The target is the co-chaperone YbbN from Micrococcales, possibly a single domain of it: MEELLKVAAANGVTGSIGDAPAEGEDAEPAPLPPLHQAAVDAIEAGDYAGAIAAYKQALLEQPADADAKAGLAQVELMARLDKLSAAEAESLRDLAAKEPDNVQAQLTVADLDVSGGHIDDAFKRIITFIGRNFGPERETARVRLLELFEVVGTQDERVAKARQGLARVLF

Our starting binder is a nanobody of 115 residues: QVQLVESGGGLVQAGGSLRLSCAASGFSVDDVNMAWYRQAPGKEREWVAAIRPDESDTKYADSVKGRFTISRDNAKNTVYLQMNSLKPEDTAVYYCYVFVDDAYWGQGTQVTVSA

Backbone model:
Amino acid sequence: MEELLKVAAANGVTGSIGDAPAEGEDAEPAPLPPLHQAAVDAIEAGDYAGAIAAYKQALLEQPADADAKAGLAQVELMARLDKLSAAEAESLRDLAAKEPDNVQAQLTVADLDVSGGHIDDAFKRIITFIGRNFGPERETARVRLLELFEVVGTQDERVAKARQGLARVLF
Amino acid sequence: QVQLVESGGGLVQAGGSLRLSCAASGFSVDDVNMAWYRQAPGKEREWVAAIRPDESDTKYADSVKGRFTISRDNAKNTVYLQMNSLKPEDTAVYYCYVFVDDAYWGQGTQVTVSA
């Protein structure tokens, strides 16, 4: 969590929870756009809702803002995981194993796996769910997978592999 | 080797019926969810119907609900799509689909519904 906050605060460029290269000692980053800086400040204050609102506003103003899109996905993951105790996380892993069709359990375990650096496991979990389910939860899972691609980084080879796997189940 | 082989497509007049078959090998059709998709000319592939392994739970796209029935014959390891009250907008290539360890598709069978 702290490393995700640090990467999100750097300058909103690249960096994923599980695959960011180790950042060396760096020069001070360029000033962030005002809404990106507002999101970073909100994250540092523990105000995930405020950070989400700031990134969403940035995307309303510039829909192609890749840094805001990645920042939003990262903050939303942080917000979801902030609601879980260690005991709840363990219970959800058990539930996901017993109930393969429980979309919320599968997606929460995928969130935990991404935050823990188990990127391929997270992606395979969601793609398997999408491939085996045909109801409205399928779209819920697809949207979460695309958000997690943004968290990991769209240039990551594991994202590229997972996009191919997703295409085989969606066309 | 997972294989899916569709058959039963053809030309039919509006209001008519066809039954598509999907012969499966390399897995048992009663162990996994199976589905039919279709792709009309110039359109994206769309889901049509699915059948779950236990209790024969079935689901349908709204556009075919009440007209199409998915079923299976475990002894023949085959899934069927009974298509009744066919309309010209049902014209498409129909694909059988399964996800075992990856997605597998049949080659497709053409259904053409004339006015």

The site combines helical target residues, including Thr128, Gly131, Arg132, Glu137, Arg168 and Val169, with loop residues such as Asp101, Phe134 and Phe171. The nanobody surrounds Phe134 with its own Ala35, Tyr37, Trp47, Ala50 and Tyr97, while its CDR3 loop meets both arginines. Numbering runs sequentially along each chain and follows no antibody scheme. Every structure and binding effect here is computed, and none has been measured.

## Round 1: Positions 99 and 103

We begin with two CDR3 mutations, Phe99Tyr and Ala103Val, and predicted affinity is higher. Tyr99 keeps the ring's contacts with target Thr128, Gly131, Arg132 and Val169, adding a hydrogen bond to Lys124 and a backbone one to Arg132. Val103 offers a larger nonpolar group to target Arg168 and Val169. Some contacts shift elsewhere, and we cannot divide the credit. This pair gives us our working design.

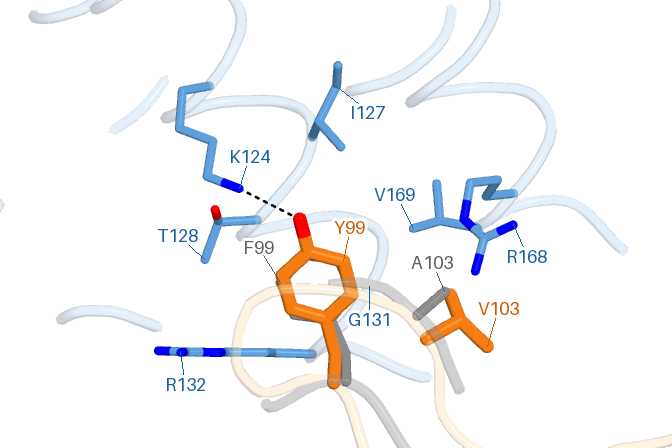
Phe99Tyr and Ala103Val, with old side chains in gray, new ones in orange, and target residues including Lys124, Arg132 and Arg168 in blue. Here and below, any dashes link polar atoms that lie close in one sampled model; only those that persist from model to model count as bonds in the text.

## Round 2: Position 101

Asp101Gly, in the binder's CDR3, leaves the ranking about level. Hydrogen bonds to target Lys124 and Arg132 disappear, while binder Arg52 and Lys59 gain salt bridges to target Glu137. These changes may offset each other, and we keep the aspartate.

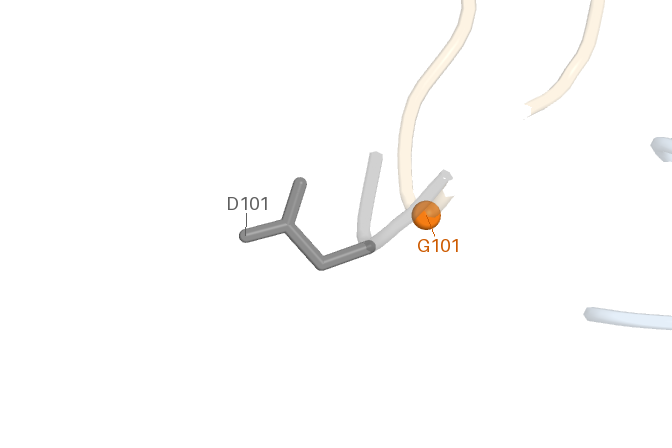
Asp101Gly, with no target residue close enough to draw.

## Round 3: Positions 31 and 32

In CDR1, Asp31Thr and Val32Leu come out ahead in the prediction. Position 31 has no lasting target contact with either side chain, and position 32 only grazes target Arg132 before and after. The contacts do not explain the gain, but both mutations join the working design.

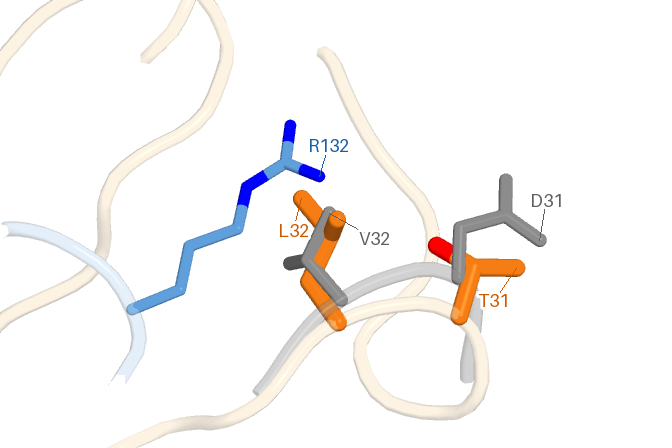
Asp31Thr and Val32Leu, shown with target Arg132.

## Round 4: Positions 52 and 99

Combining Arg52Tyr in CDR2 with Tyr99His makes little difference to predicted affinity. Position 52 trades its salt bridge with target Asp101 for packing against Phe134 and a hydrogen bond to Asn133. The smaller His99 ring still meets target Thr128, Gly131 and Arg132, but loses Lys124, Ile127 and Val169. Gains plausibly balance losses, and neither mutation is kept.

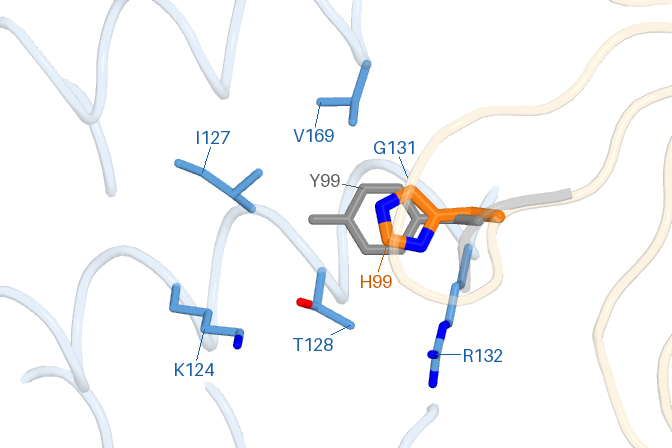
Tyr99His among target residues including Thr128, Gly131 and Arg132.

## Round 5: Position 97

Tyr97Leu, in CDR3, ranks far lower than the working design. The tyrosine lies against target Gly131, Phe134 and Phe171 and hydrogen-bonds to the Gly131 backbone. Leucine has neither ring nor hydroxyl, which may explain the loss, although the variant cannot be placed reliably on the target.

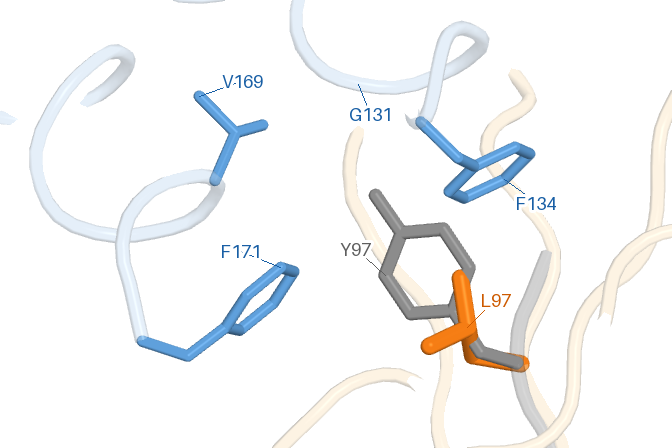
Tyr97Leu laid onto the earlier design's pose, beside target Gly131, Phe134 and Phe171.

## Round 6: Position 97 again

Tyr97Phe is also strongly disfavored by the calculation, again without a dependable bound structure. Only the hydroxyl is removed this time, so we can infer that its hydrogen bond to target Gly131 matters and that a ring alone is insufficient. Tyr97 stays.

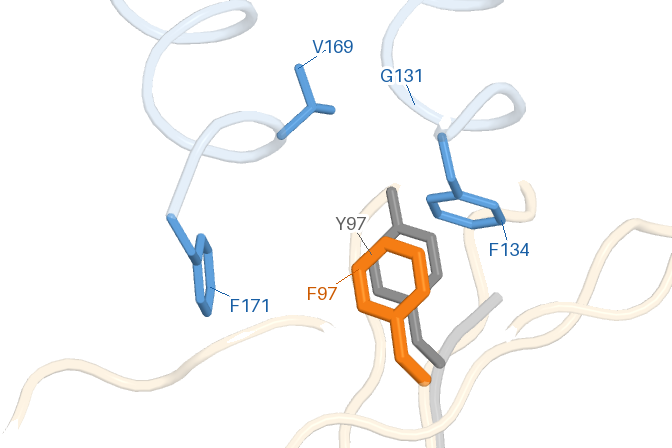
Tyr97Phe with target Gly131, Phe134, Val169 and Phe171.

## Round 7: Positions 32 and 99

With Leu32Val and Tyr99Asp, the nanobody is predicted to bind far worse, and its placement is uncertain. In the working design, Leu32 only brushes target Arg132, whereas Tyr99 covers a broad helical patch. That makes position 99 the likelier cause, though this pair cannot establish it.

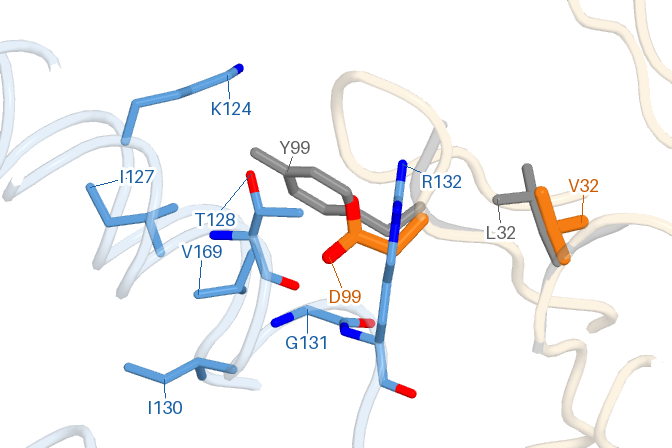
Leu32Val and Tyr99Asp overlaid on the earlier pose, near target Thr128, Gly131 and Arg132.

## Round 8: Positions 32 and 99 again

Leu32Ile with Tyr99Glu falls far behind in the prediction. No trustworthy complex emerges. Glutamate reaches farther than aspartate, but it too replaces a broad ring with a charged group, which probably suits this patch poorly despite target Lys124 and Arg132 nearby.

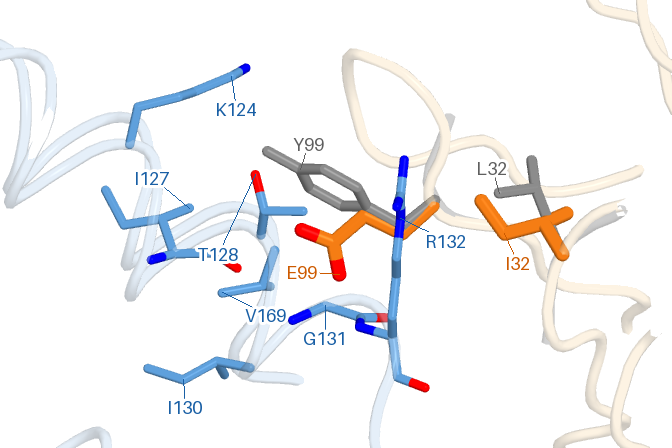
Leu32Ile and Tyr99Glu placed on the earlier pose, near target Lys124, Thr128 and Arg132.

## Round 9: Position 99

Now Tyr99Asp comes alone, and predicted affinity is far lower, with no reliable binding geometry. This mutation is therefore enough to cause a large drop without Leu32Val. Lost ring packing and the cost of burying a carboxylate are plausible reasons. The working design remains that of round 3.

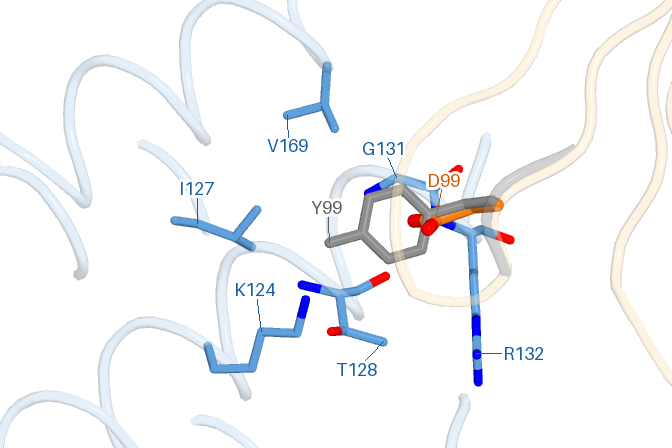
Tyr99Asp superimposed on the earlier pose, with target Thr128, Gly131, Arg132 and Val169.

## Round 10: Position 53

Pro53Ala, in CDR2, is favored by the calculation. Neither residue makes steady contact with the target, and the only contact change is that binder Tyr99 leaves target Ile127. Removing proline might let the loop relax, but the contacts offer no explanation. Ala53 enters the working design.

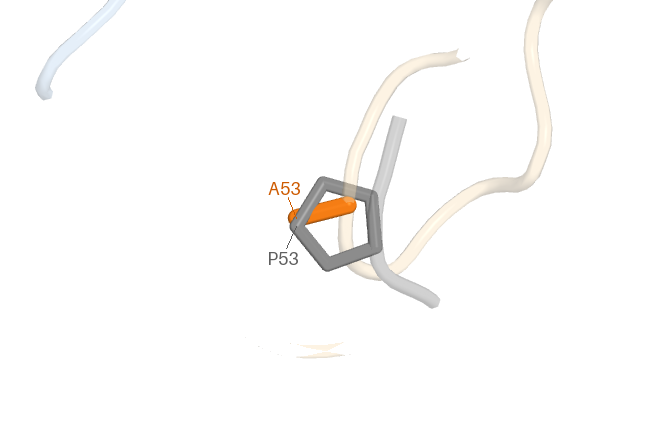
Pro53Ala, with no target residue near enough to appear.

## Round 11: Position 103

Val103Asp is predicted to bind much worse. Valine rests against target Arg168, and although aspartate could in principle form a salt bridge there, the variant finds no convincing bound arrangement. This position may need an uncharged group against the arginine's hydrocarbon stem, and we retain valine.

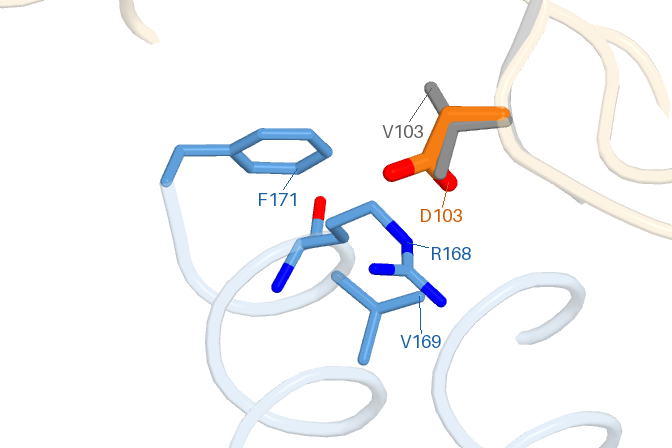
Val103Asp laid onto the earlier pose, beside target Arg168, Val169 and Phe171.

## Round 12: Positions 32 and 33

The CDR1 pair Leu32Thr and Asn33Leu ranks far lower. Asn33 hydrogen-bonds to target Asp101 and the Arg132 backbone, while Leu33 can only pack, against Arg132 and Phe134. Leu32, which by now leans on Arg132, gives way to a threonine that scarcely reaches it. The working design's salt bridge from Lys59 to target Glu137 also goes. Any of these losses could contribute.

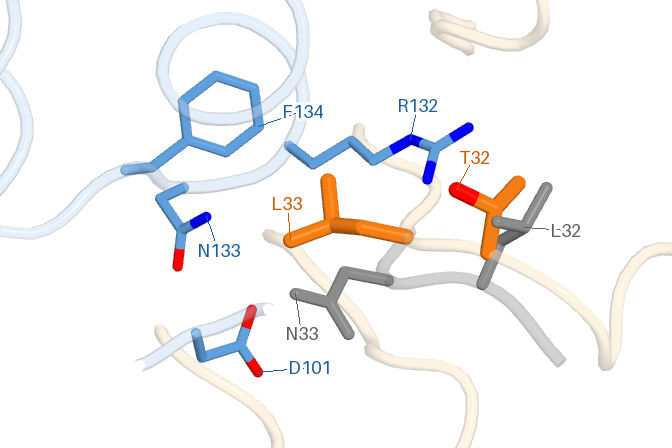
Leu32Thr and Asn33Leu with target Asp101, Arg132, Asn133 and Phe134.

## Round 13: Positions 99 and 102

For Tyr99Phe with Asp102Glu, predicted affinity is lower. Phe99 preserves the tyrosine's contacts and adds target Ile127. Glu102 keeps the negative charge but loses the salt bridge to target Arg168, perhaps because it is too long. The contacts point toward position 102, though the two effects are not separated.

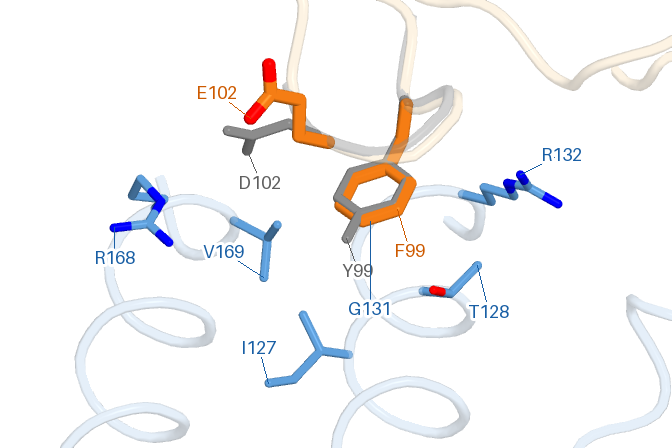
Tyr99Phe and Asp102Glu near target Ile127, Arg132 and Arg168.

## Round 14: Positions 33 and 103

The calculation strongly disfavors Asn33Glu with Val103Thr. Glu33 touches target Phe134 but gives up the asparagine's hydrogen bonds, and its charge may repel target Asp101. Binder Lys59 also loses its salt bridge. Thr103 still meets target Arg168 and adds Val169, so position 33 seems the likelier source of the drop.

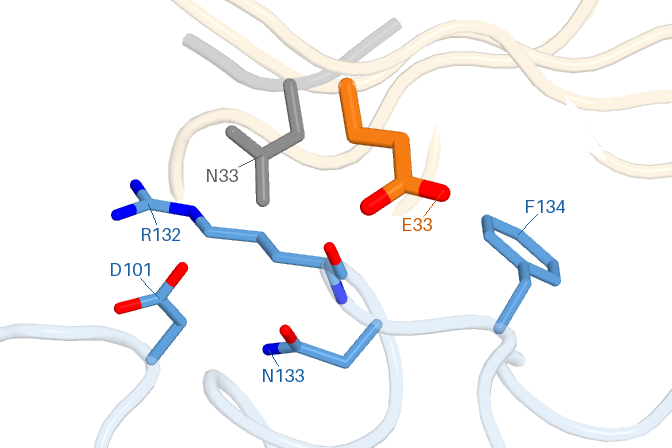
Asn33Glu with target Asp101, Arg132, Asn133 and Phe134.

## Round 15: Positions 97 and 99

Together, Tyr97Glu and Tyr99Val come out far behind in the prediction. We have no credible complex to inspect, but the pair removes both rings around target Gly131 and the hydroxyl that bonds to its backbone. The result fits earlier rounds at these positions.

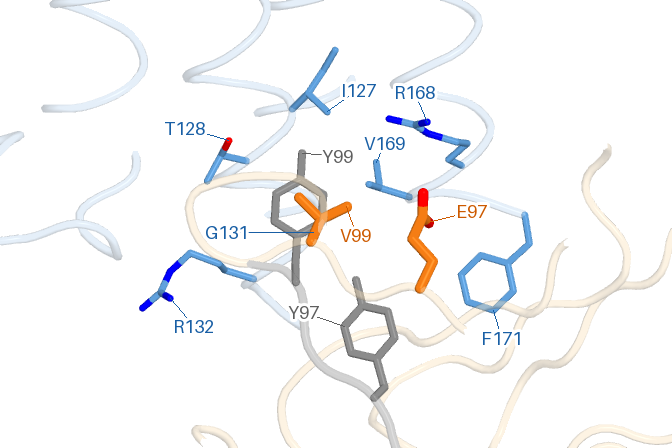
Tyr97Glu and Tyr99Val near target Thr128, Gly131, Arg132 and Phe171.

## Round 16: Positions 32 and 102

Leu32Ala with Asp102Glu gives much lower predicted affinity. Ala32 no longer reaches target Arg132, and Glu102 again loses target Arg168. Binder Tyr99 and Val100 also lose their backbone hydrogen bonds to Arg132, suggesting a looser hold on both arginines.

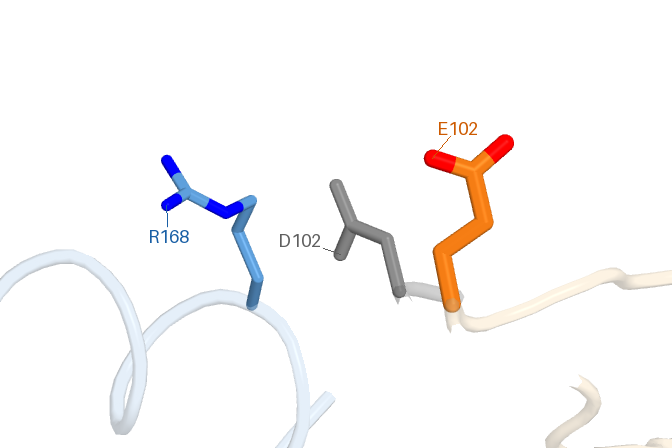
Asp102Glu shown with target Arg168.

## What this target wants

The best design overall is the working design from round 10, carrying Asp31Thr, Val32Leu, Pro53Ala, Phe99Tyr and Ala103Val. It is predicted to bind far better than the start, with moderate confidence in the modelled interface.

Here is its sequence: QVQLVESGGGLVQAGGSLRLSCAASGFSVDTLNMAWYRQAPGKEREWVAAIRADESDTKYADSVKGRFTISRDNAKNTVYLQMNSLKPEDTAVYYCYVYVDDVYWGQGTQVTVSA

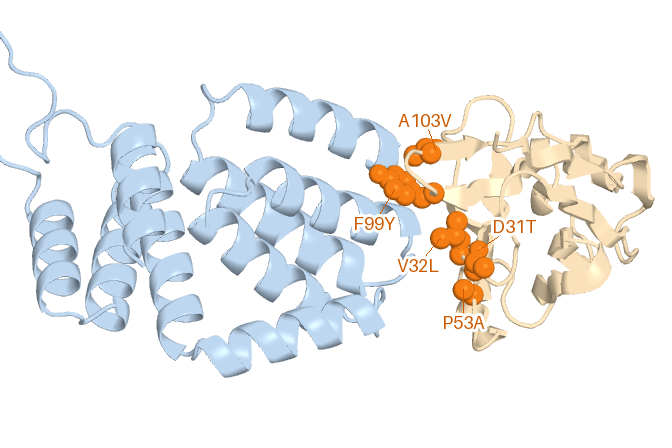
The whole final complex, with the target in pale blue, the binder in pale orange, and side chains that differ from the start as orange spheres.

The predictions favor an aromatic core. Binder position 97 calls for tyrosine, with its hydroxyl on the target's Gly131 backbone. Position 99 prefers a ring against target Thr128, Gly131 and Arg132, with tyrosine retained and histidine tolerated in one pairing. The binder's Tyr37, Trp47 and Trp105, never varied here, cover target Phe134 and Phe171.

Around that core, the favored design uses Asn33 to hydrogen-bond with target Asp101 and Arg132, Leu32 and Val103 to pack against the two target arginines, and the short Asp102 to pair with target Arg168. Much of this evidence comes from paired mutations. Alanine is also favored over proline at binder position 53, without any steady contact.

The calculations argue against acids at binder positions 99 and 103, even with positive target residues nearby, and against removing the Tyr97 hydroxyl. More tentatively, they discourage replacing Asn33 or lengthening Asp102.